Mutating an antibody against a dioxygenase ferredoxin

The target was the ferredoxin subunit of the naphthalene 1,2-dioxygenase system from Pseudomonadota.

Target sequence: MVWIKVASAQELSNDEAKTVDVAGYGVALYRIDDEFFATDSMCTHATALLSEGYVEDGCVECPLHQGRFDIRTGKAMCAPVTVDLRTHAVKREGDHIYVLSPAGK

Starting antibody Fv, with heavy (H:) and light (L:) chains each numbered sequentially: VH: QVQLQQSGPRLVRPSQTLSLTCAISGDSIRNLFVAWSWIRQSPSRGLEWLGRTLTGFQGINDYAVSVKSRITVNPDTSRNQFTLQLNSVTPEDTALYYCARYNFAKKLNPFWYWGQGTLVTVSS VL: QSALTQPASVSGSPGQSITISCTGTSSDVGEYLLISWYQQHPDKAPKVLLYDVSKRPSGVSSRFSGSKSGNTASLTISGLQAEDQADYHCSSETEGGNYVFGGGTKLTVL

This is the structural model for those sequences.
């Protein structure tokens, strides 16, 4: 397991998301109330990046079919999504944001 | 711009493995917004999506139910290419094989870029 | 995967309008299904004609339009021209992240 630097904190405002590369794996990084969170970037329902979706009230809405997920937990909140997102550990050291690479990959 | 160049044998014997390569120029196989896909076409079946790899998303490969027991799509990031392997072929696998690029950024869900096609004949 | 049903052939005269249908079942097509259309000339790879039901890429003539009602998507070609003679394929994403294509429609310009 390795911490990967993926962004600086000033790259995201609150309620923004971006897809970052974590050791060859696509992860959506979010800023919510000045805290950072991460999920898999691919919607579980369709081929769509959640970073291209709409973030509001701690949830992200898939841009393709408007399924919603809780960003902090990855929980699928409404149709058409029924499968939860995997979340990833995030830490901040100064201006640097790190995501823990899954299973050392 | 983006170009997909296919290579591989055009004749394969039944029960053997069909193996094709798609080389990418003008883009990276690790592009986070792209799935790298294989599609085949025959007179009797038309266009048939076979599978994809999302190399920017480790561990995400998706295959059509009809071939999932026999197919593998492998990225080769060092050569900026990906391969199709289809095991235990029969004459019904005779088709024109395409690789294709699927870009899902900004809700763009069609296949915009296709390789030139490789006609593979499966016969003894 | 699910079949998308297209007519095997359609024909029309220059200047006329024609419509090609693409019909799925409700279990396979669903209300969330994205429909794309491809044009394919002989010995060429398919080319995107429409995506997301009705969106036209840059460089595609406004003579091509798309719509969807229930489980049926439609491609309409107005002002038919000789170069429109080609095969036309619809496609969609299914549940589970797979893709399906219709059987294809051969358009003959008379």
């Amino acid at each position: 397991m390795v911490w990967i630097k993926v962004a600086s904190a000033q790259e995201l405002s609150n309620d923004e998301a971006k897809t970052v590369d974590v050791a060859g794996y696509g992860v959506a990084l979010y800023r919510i109330d000045d805290e950072f969170f991460a999920t898999d970037s691919m919607c579980t329902h369709a081929t769509a990046l959640l970073s291209e979706g709409y973030v509001e009230d701690g949830c992200v809405e898939c841009p393709l079919h408007q399924g919603r997920f809780d960003i902090r937990t990855g929980k699928a909140m409404c149709a058409p999504v029924t499968v939860d997102l995997r979340t990833h550990a995030v830490k901040r050291e100064g201006d640097h944001i790190y995501v823990l690479s899954p299973a050392g990959k | 711009q983006v170009q997909l160049q296919q290579s591989g044998p055009r004749l394969v014997r039944p029960s053997q493995t069909l193996s094709l390569t798609c080389a990418i120029s003008g883009d990276s196989i690790r592009n986070l917004f792209v799935a790298w896909s294989w599609i085949r076409q025959s007179p009797s079946r038309g266009l048939e999506w076979l599978g994809r790899t999302l190399t920017g998303f480790q561990g995400i490969n998706d295959y059509a139910v009809s071939v999932k027991s026999r197919i593998t799509v492998n990225p080769d990031t060092s050569r900026n290419q990906f391969t199709l392997q289809l095991n235990s072929v029969t004459p019904e696998d005779t088709a024109l094989y395409y690789c294709a690029r699927y870009n899902f950024a900004k809700k763009l869900n069609p296949f915009w870029y296709w390789g030139q096609g490789t006609l593979v004949t499966v016969s003894s | 995967q699910s079949a998308l049903t297209q007519p095997a052939s359609v024909s029309g005269s220059p200047g006329q309008s024609i419509t090609i249908s693409c019909t799925g079942t409700s279990s396979d097509v669903g209300e969330y299904l994205l429909i794309s259309w491809y044009q394919q000339h002989p010995d060429k790879a398919p080319k995107v004609l429409l995506y997301d039901v009705s969106k036209r890429p840059s460089g595609v003539s406004s003579r091509f339009s798309g719509s969807k009602s229930g489980n049926t998507a439609s491609l309409t070609i107005s002002g038919l021209q000789a170069e429109d003679q080609a095969d036309y394929h619809c496609s969609s994403e299914t549940e589970g992240g797979n893709y399906v294509f219709g059987g294809g429609t051969k358009l003959t310009v008379l």

Every structure and binding outcome described here was predicted by computation, and none was measured.

The short version for round 1, H:L32D + H:K106H + L:Y32S, was likely worse binding than the starting design. Originally, H:Leu32 in CDR-H1 rested against target Asp21, H:Lys106 in CDR-H3 grazed target Glu52, and L:Tyr32 in CDR-L1 lay against target His65. The variant could not be placed reliably on the target, so its contacts were unknown and no single mutation could be blamed.

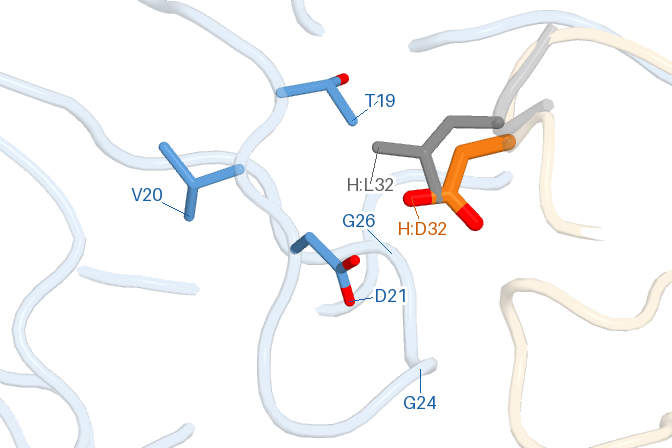
H:L32D overlaid on the earlier pose near target Thr19, Asp21 and Gly26, with the old side chain gray, the new one orange and target residues blue. In every panel, a dashed line is a polar contact in that particular model; a bond that most other predictions lack is treated as absent in the text.

In round 2, the predicted affinity of H:R52S + H:I60V + H:Y102A came out behind the running best, still the starting design. H:Arg52 in CDR-H2 had hydrogen-bonded to target Thr47, and both it and H:Tyr102 in CDR-H3 had pressed against that residue. H:Ile60 in CDR-H2 had no consistent partner. The variant gave no dependable pose, but shortening two side chains around Thr47 plausibly removed useful support.

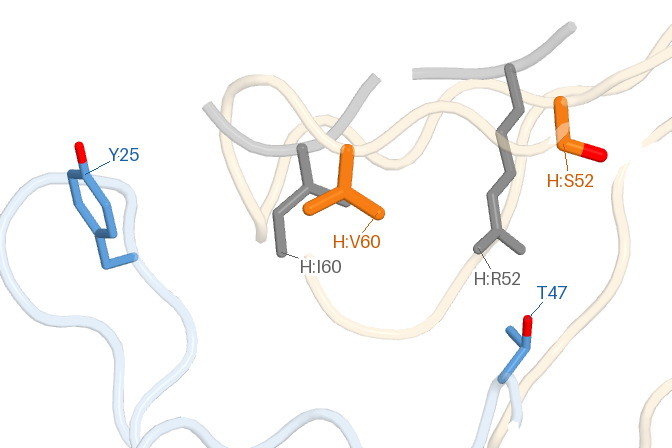
H:R52S and H:I60V with target Tyr25 and Thr47.

Tried alone in round 3, H:L32D appeared detrimental to predicted binding. Its placement was again uncertain, but swapping the leucine beside target Asp21 for aspartate probably brought like charges together. This mutation was enough to do harm, although that did not clear its two companions from round 1.

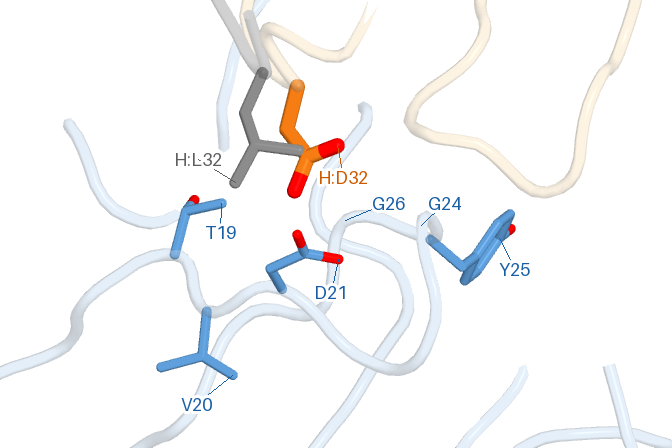
H:L32D overlaid on the earlier pose near target Thr19, Asp21 and Tyr25.

For H:F104L in round 4, the verdict was likely no change in binding. This CDR-H3 phenylalanine had touched target Met42, Thr47 and Leu49, and leucine kept the last two. The backbone hydrogen bond between H:Gly56 and target Gly26 also disappeared. A smaller hydrophobic side chain seemed adequate, but the mutation was not kept.

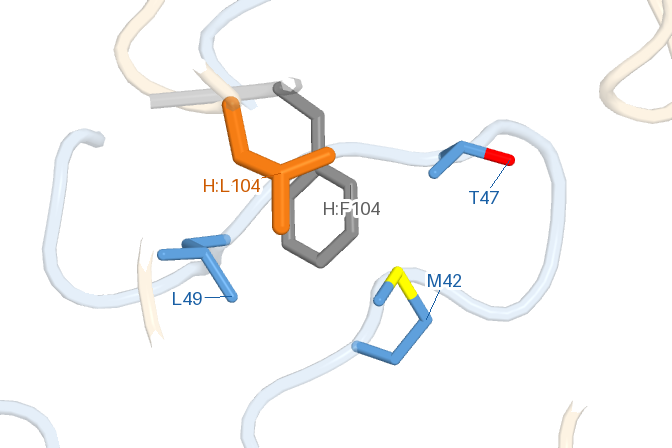
H:F104L with target Met42, Thr47 and Leu49.

Round 5 tried H:F33M + H:R52E + H:Y102R, whose computed affinity fell behind the running best. The mutations replaced the CDR-H1 ring of H:Phe33, which had rested on target Leu49, and changed the charge of two neighbors of target Thr47. With no trustworthy model of the new complex, their effects could not be separated.

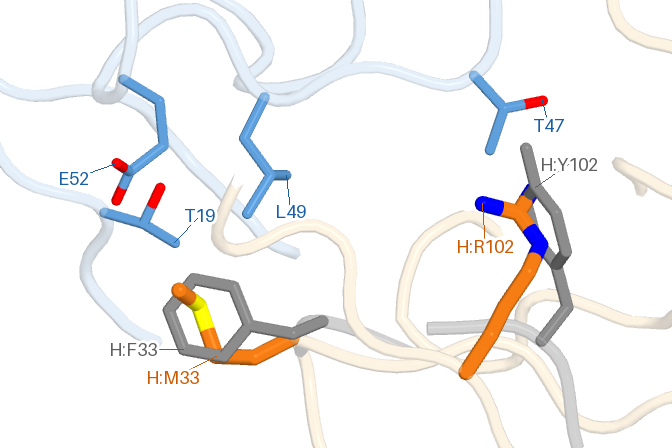
H:F33M and H:Y102R with target Thr19, Thr47, Leu49 and Glu52.

In round 6, H:Y102E looked inconsequential for predicted binding. Tyrosine had leaned on target Thr47, whereas glutamate found no stable partner, and H:Phe57 lost its contact with target Ser41. The tyrosine ring therefore seemed dispensable despite lying at the interface. The starting design remained the running best.

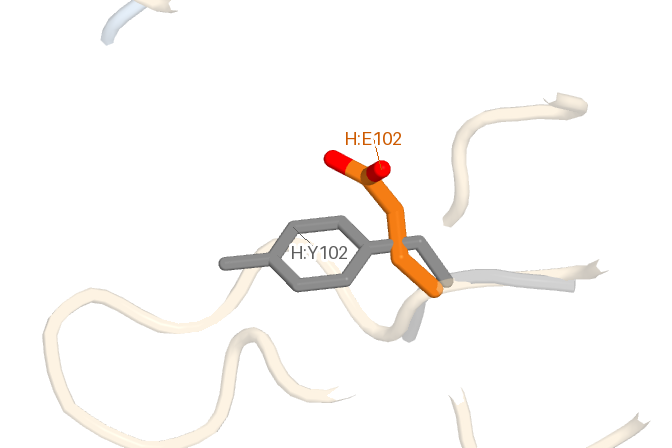
H:Y102E with the old binder overlaid on the new pose and no target residue near enough to draw.

The short version for round 7, H:L32Q + H:R52E + H:G56E, was likely worse binding. The original residues had met target Asp21, Thr47 and Gly26, respectively, with H:Gly56 in CDR-H2 bonding backbone to backbone. Adding two carboxylates against a target surface bearing acidic residues may have been unfavorable, but the pose was too uncertain to show a cause.

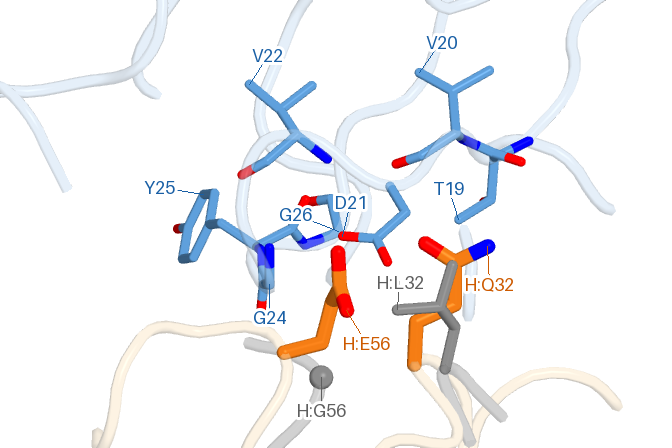
H:L32Q and H:G56E overlaid on the earlier pose near target Asp21, Tyr25 and Gly26.

The modelled affinity of L:Y32V, in round 8, came out even with the running best. Tyrosine had lain against target His65, while the shorter valine only brushed it and neighboring Leu64. Elsewhere, H:Phe33 gained contact with target Thr19. This CDR-L1 ring also seemed nonessential, though valine was not adopted.

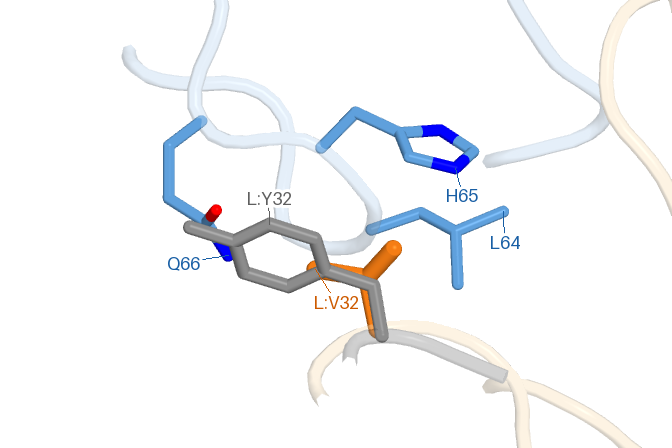
L:Y32V near target Leu64, His65 and Gln66, with the old binder overlaid on the new pose.

In round 9, H:Q58P appeared beneficial to predicted binding and became the running best. The CDR-H2 glutamine had rested on target Tyr25. Proline merely grazed target Asp40, but nearby H:Ile60 now reached target Thr44. Because proline restricts the backbone, the gain may have come from loop shape more than from direct contact.

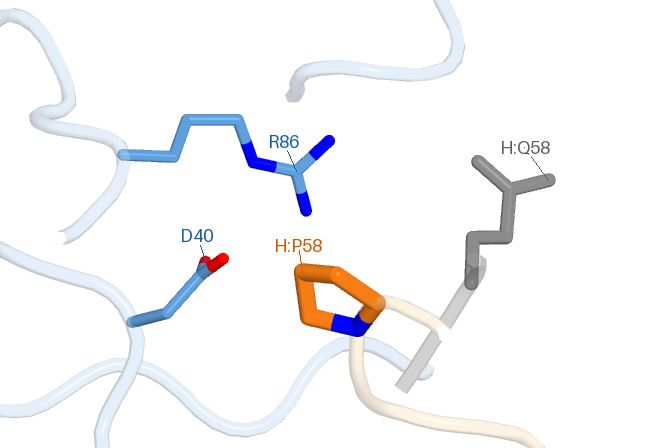
H:Q58P near target Asp40 and Arg86, with the old binder overlaid on the new pose.

For H:P58N in round 10, the verdict was likely worse binding, so proline stayed. Asparagine traded the light touch on target Asp40 for contact with target Tyr25, and H:Ile60 left target Thr44. Both amide side chains had thus reached Tyr25 yet trailed proline, supporting the idea that backbone restraint mattered here.

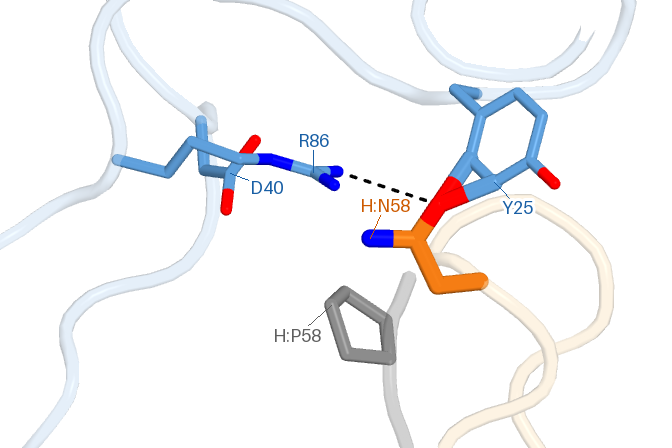
H:P58N near target Tyr25, Asp40 and Arg86, with the old binder overlaid on the new pose.

Round 11 tried L:E93N, whose predicted affinity was level with the running best, and it was not kept. By then this CDR-L3 glutamate only skimmed target Thr47 and Leu64, and asparagine skimmed Leu64 alone. The contact between H:Ile60 and target Thr44 vanished without evident cost, suggesting that it had not been the main source of proline's advantage.

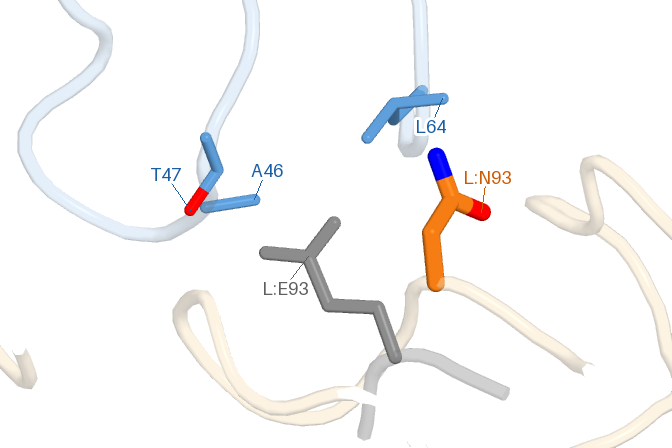
L:E93N with target Ala46, Thr47 and Leu64.

In round 12, H:I60R + L:G96V + L:G97S seemed inconsequential for modelled binding and was set aside. H:Arg60 exchanged isoleucine's contact with target Thr44 for one with Met42 and a hydrogen bond to the Cys43 backbone. In CDR-L3, the two glycines had grazed target His45 and Thr47. L:Val96 made no lasting contact, while L:Ser97 bonded to both those residues' backbones. H:Leu32 also reached target Thr19. These added contacts did not explain the flat result.

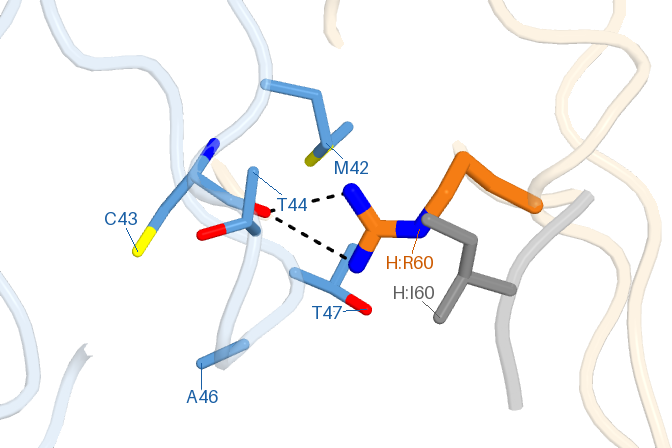
H:I60R near target Met42, Cys43 and Thr44, with the old binder overlaid on the new pose.

The short version for round 13, H:F57Y + H:F104L + L:G97R, was likely far better binding, and all three joined H:Q58P in the running best. In CDR-H2, H:Tyr57 kept phenylalanine's contacts with target Gly26, Met42 and Leu49 but not Ser41. H:Leu104 again held target Thr47 and Leu49 while releasing Met42. Where glycine had only brushed target Thr47, L:Arg97 lay against Ala46 and hydrogen-bonded to the backbones of Cys43 and Thr44. H:Leu32 gained target Thr19, and H:Ile60 shifted from target Thr44 to Met42. Arginine's long reach and hydrogen-bond donors suit exposed backbone carbonyls, but this round alone could not assign credit.

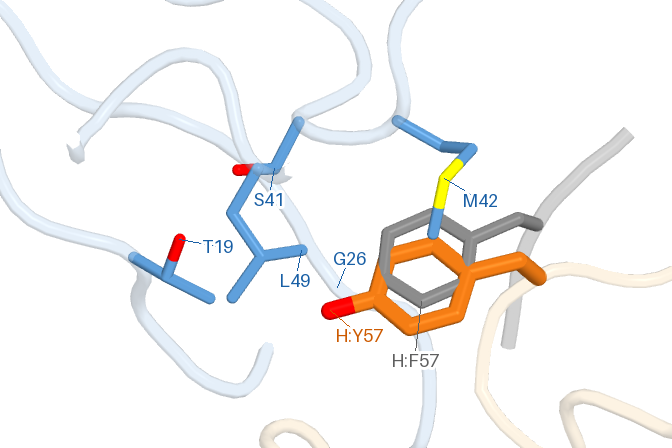
H:F57Y with target Gly26, Ser41, Met42 and Leu49.

In round 14, the computed affinity of H:R52Y came out ahead of the running best, and the mutation was carried forward. Like arginine, tyrosine both pressed against target Thr47 and hydrogen-bonded to it. Elsewhere, H:Leu32 gained target Tyr25, and the backbone of L:Thr94 bonded to target His65. A stiffer, neutral side chain may have done the same local job while letting the interface settle more favorably.

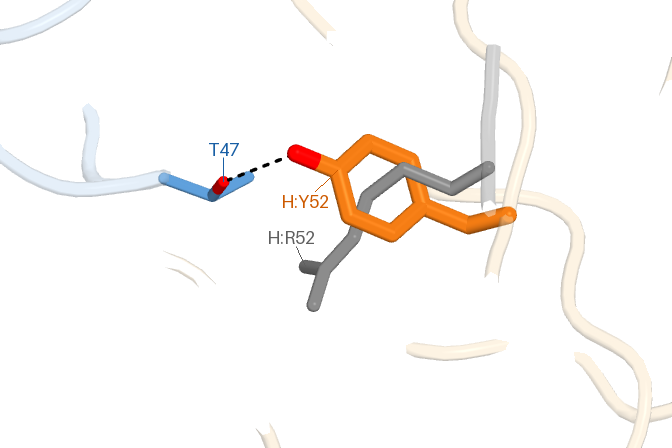
H:R52Y with target Thr47.

L:R97L, in round 15, appeared detrimental to predicted binding and was dropped. In the running best, arginine bonded to the backbones of target Cys43, Thr44 and Ala46 while lying along His45, Ala46 and Thr47. Leucine retained only the Thr47 contact. H:Leu104 also lost target Thr47, and L:Thr94 lost its bond to target His65. Hydrophobic bulk apparently could not replace arginine's reach and hydrogen bonding.

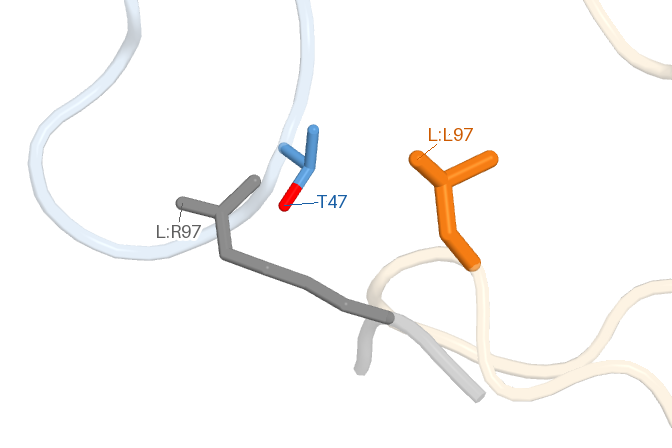
L:R97L near target Thr47, with the old binder overlaid on the new pose.

For H:L104Q in round 16, the verdict was likely far worse binding, and leucine stayed. Glutamine touched the same target residues, Thr47 and Leu49, but H:Leu32 lost target Tyr25, H:Tyr52 no longer nestled against Thr47, and the L:Thr94 bond disappeared. Since phenylalanine and leucine had fared alike earlier, the probable problem was polarity: an amide gives up favorable interactions with water when buried against nonpolar atoms.

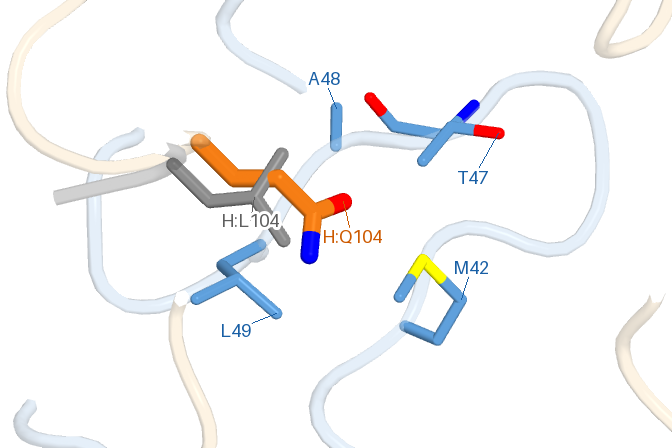
H:L104Q with target Met42, Thr47 and Leu49.

Round 17 tried L:G96K, whose expected affinity fell behind the running best, so glycine remained. It had lightly touched target His45, Ala46, Thr47 and His65, whereas lysine grazed only His45, and the L:Thr94 bond to His65 was lost. A long, charged side chain may have disturbed this closely fitted loop. Valine had been tolerated in round 12's different combination, so glycine was not shown to be the only option.

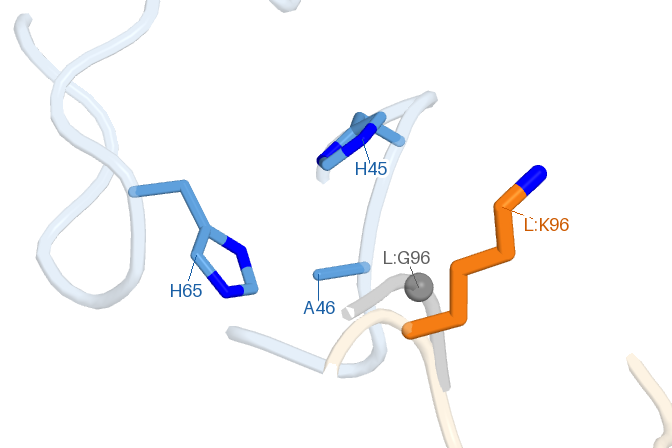
L:G96K with target His45, Ala46 and His65.

In round 18, the reversion H:Y57F appeared strongly detrimental to predicted binding and was not kept. Phenylalanine preserved the contacts with target Gly26, Met42 and Leu49 and regained Ser41, yet H:Leu32 lost target Tyr25 and L:Thr94 lost its bond to target His65. This isolated the tyrosine hydroxyl as important in this design. No hydrogen bond from it to the target was seen, so the local contacts left the large effect unexplained.

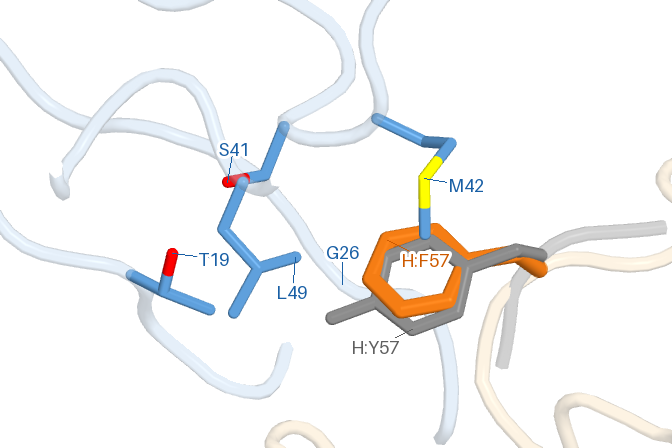
H:Y57F with target Thr19, Gly26, Ser41, Met42 and Leu49.

The overall best was the round 14 design, carrying H:R52Y + H:F57Y + H:Q58P + H:F104L + L:G97R. It was predicted to bind far better than the starting design, with a confidently modelled interface.

Final sequence: VH: QVQLQQSGPRLVRPSQTLSLTCAISGDSIRNLFVAWSWIRQSPSRGLEWLGYTLTGYPGINDYAVSVKSRITVNPDTSRNQFTLQLNSVTPEDTALYYCARYNLAKKLNPFWYWGQGTLVTVSS VL: QSALTQPASVSGSPGQSITISCTGTSSDVGEYLLISWYQQHPDKAPKVLLYDVSKRPSGVSSRFSGSKSGNTASLTISGLQAEDQADYHCSSETEGRNYVFGGGTKLTVL

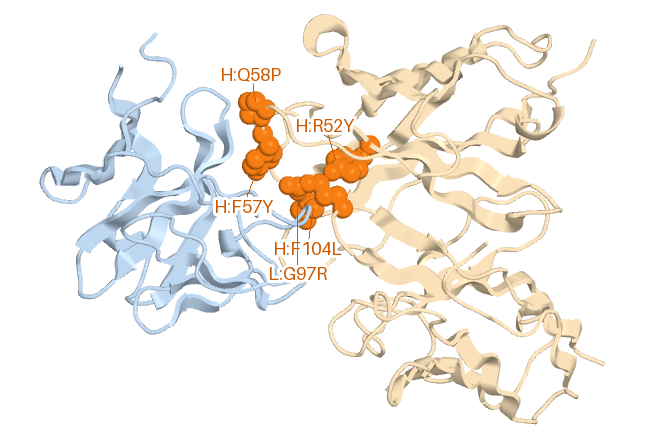
The whole final complex, with the target pale blue, the binder pale orange and side chains that differ from the start as orange spheres.

Taken together, the predictions favored a binder that covered target Met42, Thr47 and Leu49 with hydrophobic or aromatic side chains and offered hydrogen bonds to the adjoining loop backbone. The clearest preferences were tyrosine over phenylalanine at H:57, a nonpolar residue such as leucine at H:104, and arginine at L:97 to reach the backbones of target Cys43, Thr44 and Ala46. Tyrosine at H:52, bonding to target Thr47, and proline at H:58, perhaps shaping CDR-H2, also helped. H:Leu32, H:Phe33 and the backbone of H:Gly56 engaged the target strands bearing Thr19, Asp21, Tyr25 and Gly26, though H:33 and H:56 were never mutated alone.

The predictions disfavored aspartate at H:32, glutamine at H:104, leucine at L:97, lysine at L:96 and amide side chains at H:58. They were more forgiving at H:102, L:32 and L:93, where the single substitutions tried made little difference to modelled binding.